# Mutations in a minibinder against an anti-sigma factor

The starting design was a 67-residue, four-helix minibinder modelled against an anti-sigma factor from an Actinomycetota bacterium.

Target: MEETENQIHVELPVKKEYARLLRLIVSGVASRMNFDLDGVDDLKIAVEEAYLMAMRGKVNSPLKTSFDMMADRLQITFQGTTRSQAGTEDQKENFGNFILDAVVDEMEINQSNTDFNVRMVKYL

Starting design: SRERRERVRRALAGMSEEEAKRVFEKGFAIAAENGLSAMSEEEIAAYAAAALFLLKNNRELFEKLKN

Backbone model:
Amino acid sequence: MEETENQIHVELPVKKEYARLLRLIVSGVASRMNFDLDGVDDLKIAVEEAYLMAMRGKVNSPLKTSFDMMADRLQITFQGTTRSQAGTEDQKENFGNFILDAVVDEMEINQSNTDFNVRMVKYL
Amino acid sequence: SRERRERVRRALAGMSEEEAKRVFEKGFAIAAENGLSAMSEEEIAAYAAAALFLLKNNRELFEKLKN
């Protein structure tokens, strides 16, 4: 209802040049919502890491992102199509999950043979 | 989780760059060789705090340490 008027949708190519743009976008969104400095920094790290996950997962361009500015929280979703990304060895995907878990309050990461979906929530 | 996030915040609060470097290098090596499952909750929290410290205060060093 009124939440649809507080949503921002951004479609981006999946190229490393655009990670910085996404950080700038979330900085503006979070600042509008009065997140404190720590919260803004955490959200910038979160979107960068989620974007790097999309790159490592060879997610097809464009990556669809949405920023849902709710009364007590910011919800961010990334959606795209991808190839099968059964875990590469070592720390690639595990490290990204580790970083996201540390900077957001809730997260869901779903990667299948064809789909890439990340949902992140940070409360004010 | 809320508890894990609070552990990370506490570890981050007292951290120096020298400590962040040491803790990150240690955690990175353990994770690469044995996986995160080889680390206790406290070790994971310290590792996360070190990574965040570097990302926020010396991104260039963070990227260098990751190779």

The binder's third helix lay across a hydrophobic patch formed by target Ile45, Phe95, Phe98 and Val103. Around it, binder Arg4, Arg5, Lys56 and Arg59 formed salt bridges with target Asp101, Asp105, Asp42 and Glu48, respectively.

All structures and binding outcomes here were computed, and none was measured. Each step mutated the template, the best design up to that point, and was compared with it.

## Step 1: A32I

Binder Ala32, in helix 2, had no steady target contact. Isoleucine reduced predicted binding and was dropped. The variant could not be placed reliably on the target, leaving the cause unclear.

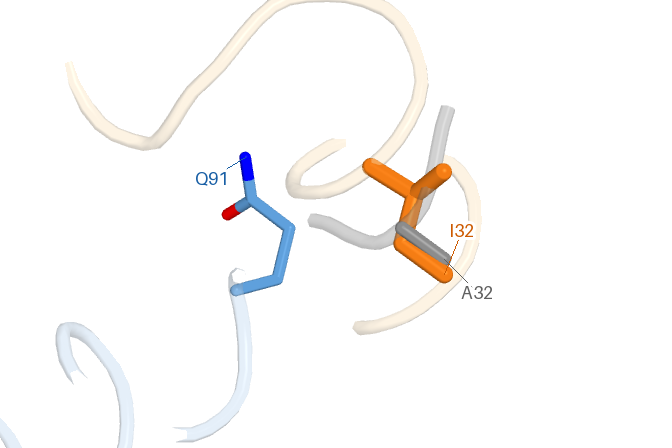
A32I near target Gln91, with the old side chain gray, the new one orange and target residues blue. Each close-up shows one of several predicted models, with close polar atoms joined by dashes; the text counts only contacts that most of the models share.

## Step 2: Y47L

Binder Tyr47, in helix 3, rested against target Phe95 and Phe98. With leucine, predicted binding was unchanged, and the template stayed. Leu47 retained only Phe95, suggesting that an aromatic ring was dispensable here.

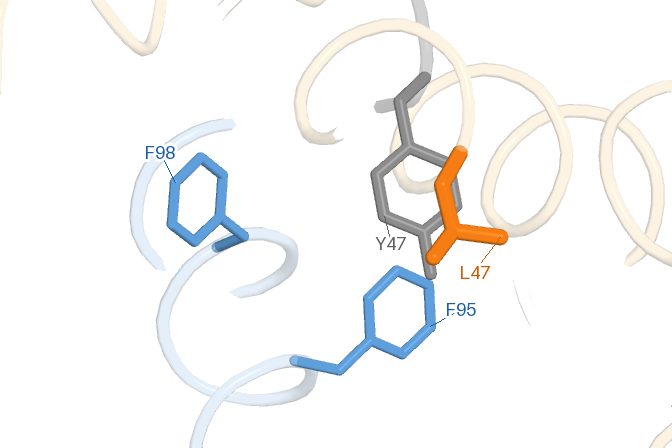
Y47L with target Phe95 and Phe98.

## Step 3: R4Y

Binder Arg4, in helix 1, formed a salt bridge with target Asp101. Tyrosine produced a large predicted gain and entered the template. It lay against target Phe98, Asp101 and Ala102 and hydrogen-bonded to the Phe98 backbone, while binder Arg5 gained contact with Asp101 and Ala102. Ring packing combined with a hydrogen bond probably outweighed an exposed ion pair.

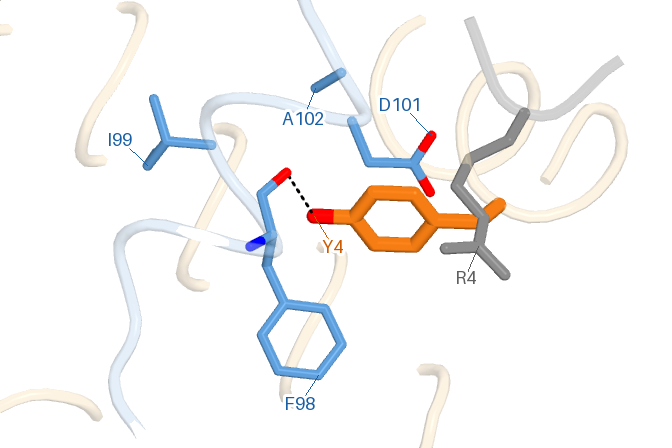
R4Y with target Phe98, Ile99, Asp101 and Ala102.

## Step 4: R59F

Binder Arg59, in helix 4, paired with target Glu48 while lying near the like-charged Arg23. Phenylalanine was computed to be strongly unfavorable and was discarded. No reliable binding mode emerged, possibly because the ring could not replace the salt bridge.

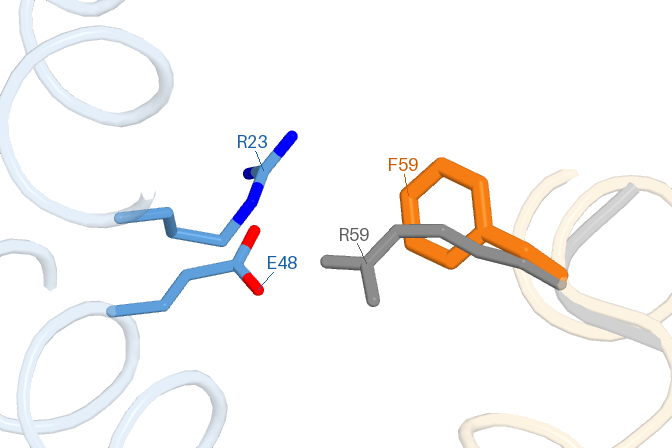
R59F overlaid on the template's pose, with target Arg23 and Glu48.

## Step 5: A51K

Binder Ala51, in helix 3, touched target Phe95. Lysine reduced predicted binding, so alanine remained. Lys51 reached target Glu49 and Ile99, but binder Tyr4 lost its packing against Phe98 and Leu36 lost Asn94. These losses may have outweighed the new salt bridge.

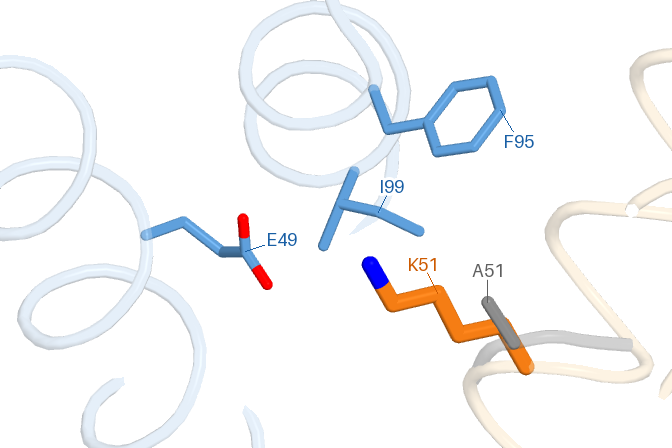
A51K with target Glu49, Phe95 and Ile99.

## Step 6: A31L

Binder Ala31, in helix 2, made no lasting target contact. Leucine caused a large predicted loss and was not retained. It reached target Phe95, but the binder shifted: Leu36 lost Phe95, and Ala51 replaced Leu52 against target Ile99. The added bulk probably disturbed the existing fit.

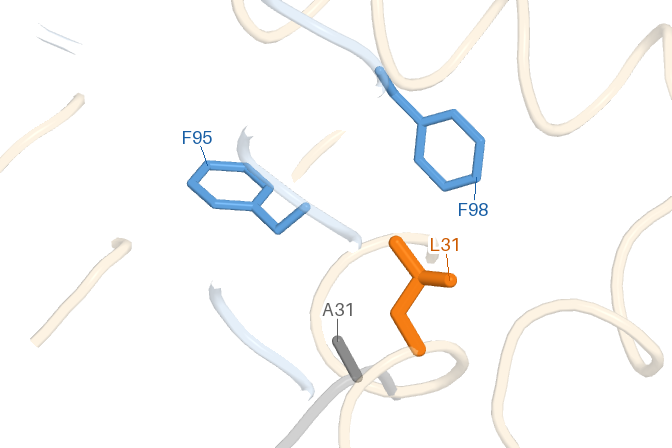
A31L with target Phe95 and Phe98.

## Step 7: Y4M/L36Q/L52V/L55A

Binder Tyr4 engaged target Phe98, Asp101 and Ala102, and the loop residue Leu36 covered Asn94, Phe95 and Phe98. In helix 3, Leu52 and Leu55 shared target Ile45, with Leu52 also reaching Ile99 and Val103. Replacing all four greatly reduced predicted binding, and the template stood. The complex could not be modelled with confidence. Lost hydrophobic coverage was a plausible cause, though no single mutation could be blamed.

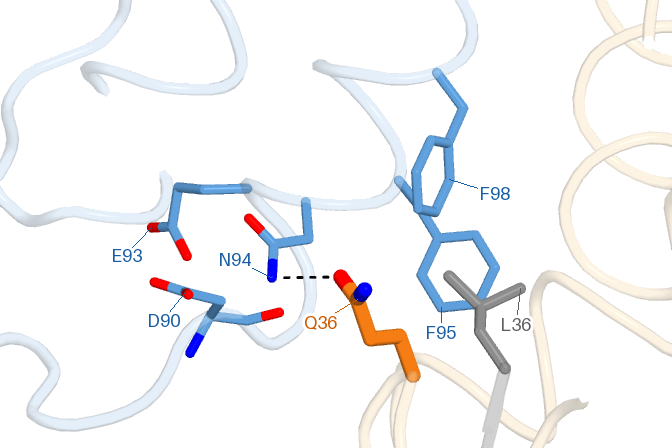
L36Q with target Asp90, Glu93, Asn94, Phe95 and Phe98.

## Step 8: R7L/A31L/E41L/Y47L

Binder Arg7, Ala31 and Glu41, in helices 1, 2 and 3, lacked steady target contacts, whereas Tyr47 touched target Phe95. Together, the four leucines improved predicted binding and were carried forward.

Leu31 met target Gln91 and Phe95, Leu47 kept Phe95, and Leu7 and Leu41 stayed clear of the target. Binder Phe28 gained target Lys92, and Arg5 traded some packing for a hydrogen bond to the Val104 backbone. Since A31L alone had been unfavorable, the smaller residue at 47 may have made room for it, but no mutation could be credited individually.

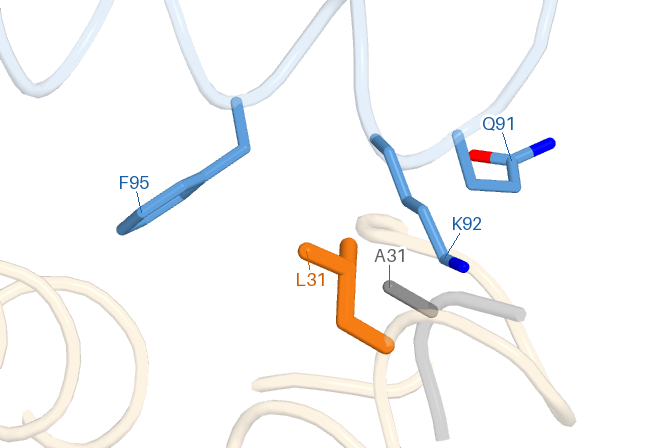
A31L with target Gln91, Lys92 and Phe95.

## Step 9: I30S

Binder Ile30, in helix 2, did not engage the target. Serine left predicted binding unchanged and was not adopted. It made no steady contact either, consistent with a position outside the interface.

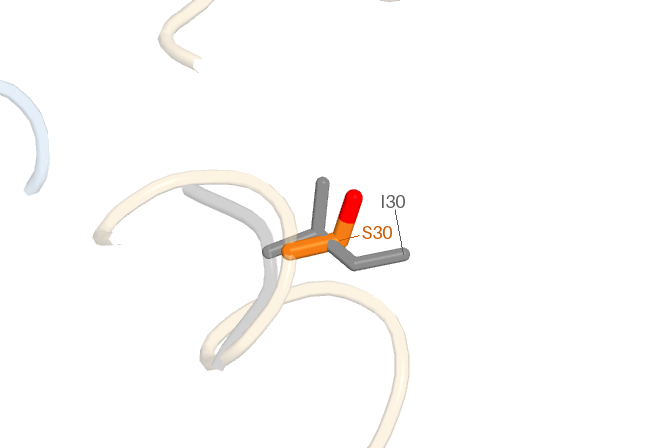
I30S, with no target residue close enough to draw.

## Step 10: A51K

In the current template, binder Ala51 only grazed target Ile99. Lysine gave a predicted gain and was kept. As in step 5, it formed a salt bridge with target Glu49 and leaned against Ile99, but this time binder Tyr4 and Leu36 held their contacts. Binder Ile44 gained target Phe95 and Arg59 gained packing against Arg23, while Phe28 lost Lys92 and Arg5 lost packing against Asp105. The step 8 mutations had apparently allowed the lysine to fit.

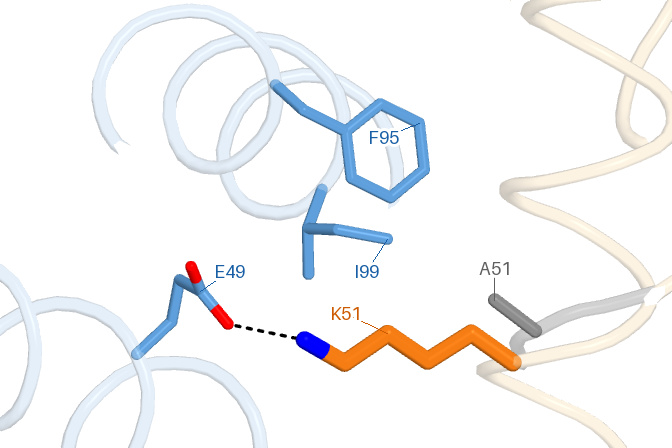
A51K with target Glu49, Phe95 and Ile99.

## Step 11: Y4R/A11L/G35S/A48F

Binder Tyr4 contacted target Phe98 and Asp101, and Ala48, in helix 3, touched Phe95. Ala11 in helix 1 and Gly35 in a loop had no steady partners. The combination was computed to be strongly unfavorable and was rejected.

Arg4 took over the Asp101 salt bridge from Arg5 but lacked the hydrogen bond to Phe98. Phe48 reached target Phe95, Phe98 and Ile99, while binder Leu36 lost Phe98 and Ile44 lost Phe95. Leu11 and Ser35 remained unengaged. Reversing step 3 probably contributed, as might crowding by Phe48, but the effects were not separated.

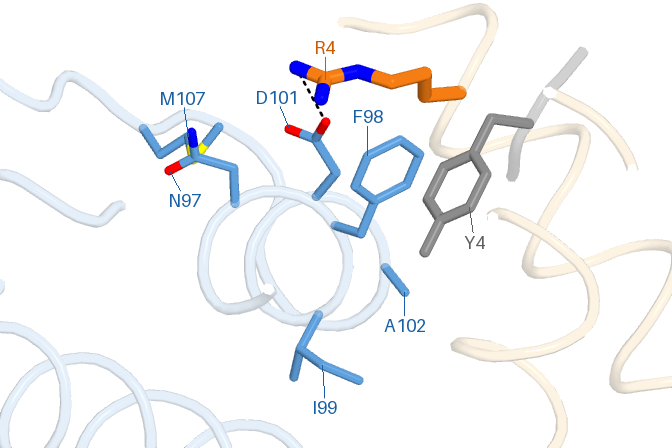
Y4R with target Asn97, Phe98, Ile99, Asp101, Ala102 and Met107.

## Step 12: S1D

The binder's N-terminal Ser1 hydrogen-bonded through its backbone to target Asp101. Predicted binding was unchanged with aspartate, so serine stayed. Asp1 merely brushed Asp101, suggesting that this terminal bond contributed little.

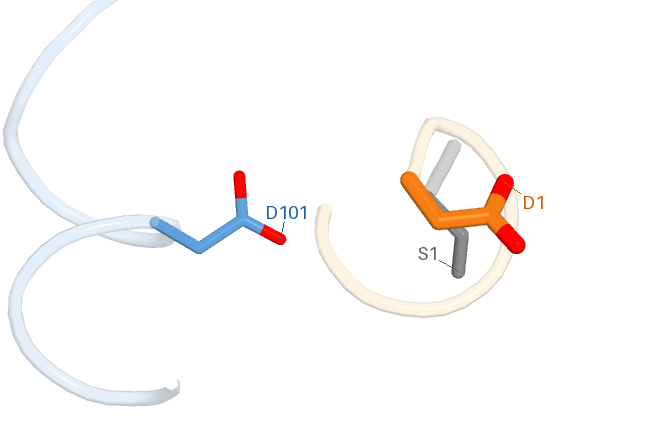
S1D with target Asp101.

## Step 13: R5H

Binder Arg5, in helix 1, formed a salt bridge with target Asp101 and hydrogen bonds to the backbones of Asp101, Val104 and Asp105. Histidine yielded neither a predicted gain nor a loss, and arginine was retained. His5 touched only Asp101, hydrogen-bonding to its backbone and side chain, which apparently sufficed.

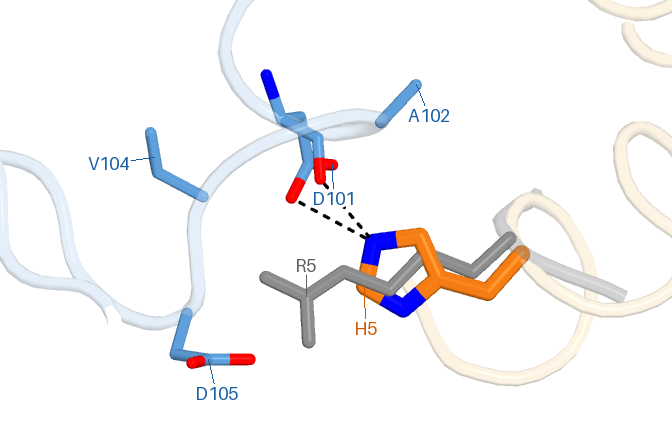
R5H with target Asp101, Ala102, Val104 and Asp105.

## Step 14: L47Q

Binder Leu47 sat against target Phe95. Glutamine led to a large predicted loss and was discarded. Gln47 still touched Phe95, but binder Leu31 lost that contact, Leu36 lost Asn94, and Arg59 no longer rested on Arg23. Because tyrosine and leucine had performed alike, the position probably needed a largely nonpolar side chain.

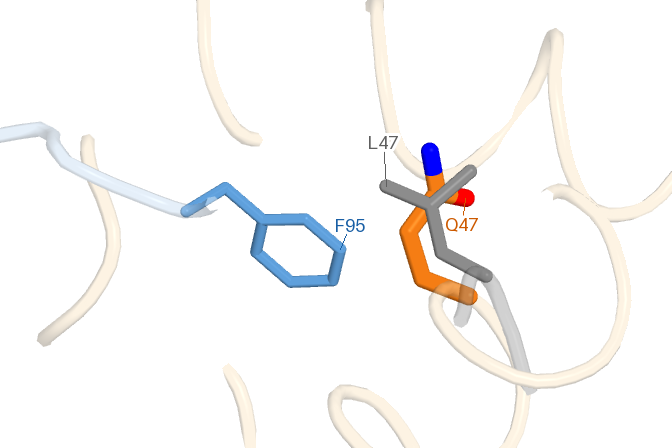
L47Q with target Phe95.

## Step 15: R59L

Binder Arg59 lay along target Arg23 and paired with Glu48. Leucine reduced predicted binding and was not kept. It had no steady target contact, and relieving the like-charge approach of binder Glu63 to Glu48 did not compensate. As with R59F, the missing salt bridge was a likely cause.

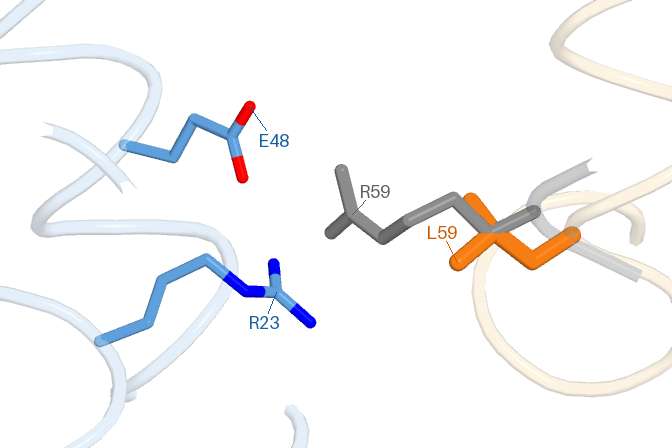
R59L with target Arg23 and Glu48.

## Step 16: Y4D

Binder Tyr4 lay against target Phe98 and Asp101 and hydrogen-bonded to the Phe98 backbone. Aspartate was computed to be unfavorable, leaving the template in place. Asp4 still touched Phe98 but lost the hydrogen bond and brought negative charge near Asp101, both plausible costs. Contacts also shifted elsewhere, with binder Leu41 replacing Leu36 against Phe98 and Leu52 moving from Val103 to Ile99.

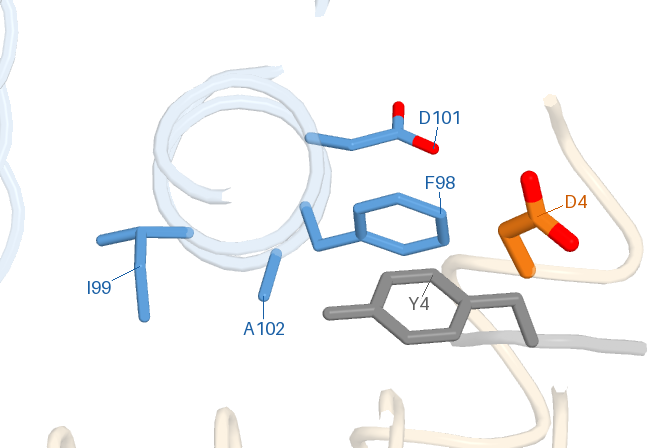
Y4D with target Phe98, Ile99, Asp101 and Ala102.

## Final design and target preferences

The best design came from step 10 and carried R4Y/R7L/A31L/E41L/Y47L/A51K. Its predicted binding was greatly improved over the start, and its interface was modelled with confidence.

Final design: SREYRELVRRALAGMSEEEAKRVFEKGFAILAENGLSAMSLEEIAALAAAKLFLLKNNRELFEKLKN

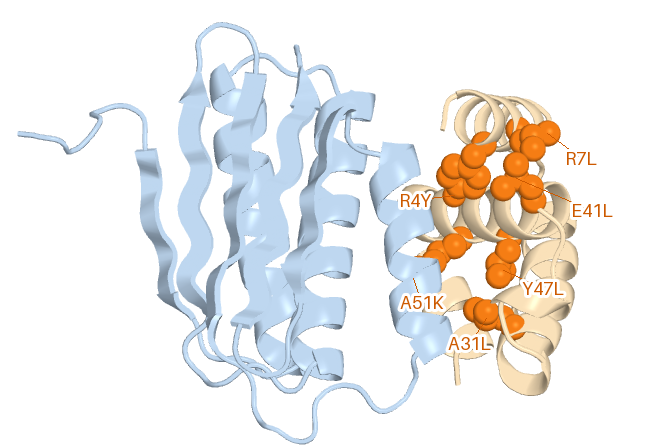
The final complex, with the target pale blue, the binder pale orange and side chains differing from the start as orange spheres.

The predictions favored a hydrophobic center, with binder Leu31, Leu36, Ile44, Leu47 and Ala48 around target Phe95 and Phe98, and Leu52 and Leu55 over Ile45. At binder position 4 they favored tyrosine, which offered Phe98 both a ring and a hydrogen bond. Positive side chains suited the acidic rim: binder Arg59 faced target Glu48, Lys51 faced Glu49, and Lys56, never mutated, faced Asp38 and Asp42. Binder positions 1, 5 and 30 tolerated the mutations tried.

The predictions disfavored glutamine at binder position 47, aspartate at 4, isoleucine at 32, nonpolar replacements for Arg59 and wholesale thinning of the hydrophobic contacts. Added bulk near target Phe95 depended on context, as Leu31 and Lys51 each appeared in an improved design only alongside other mutations.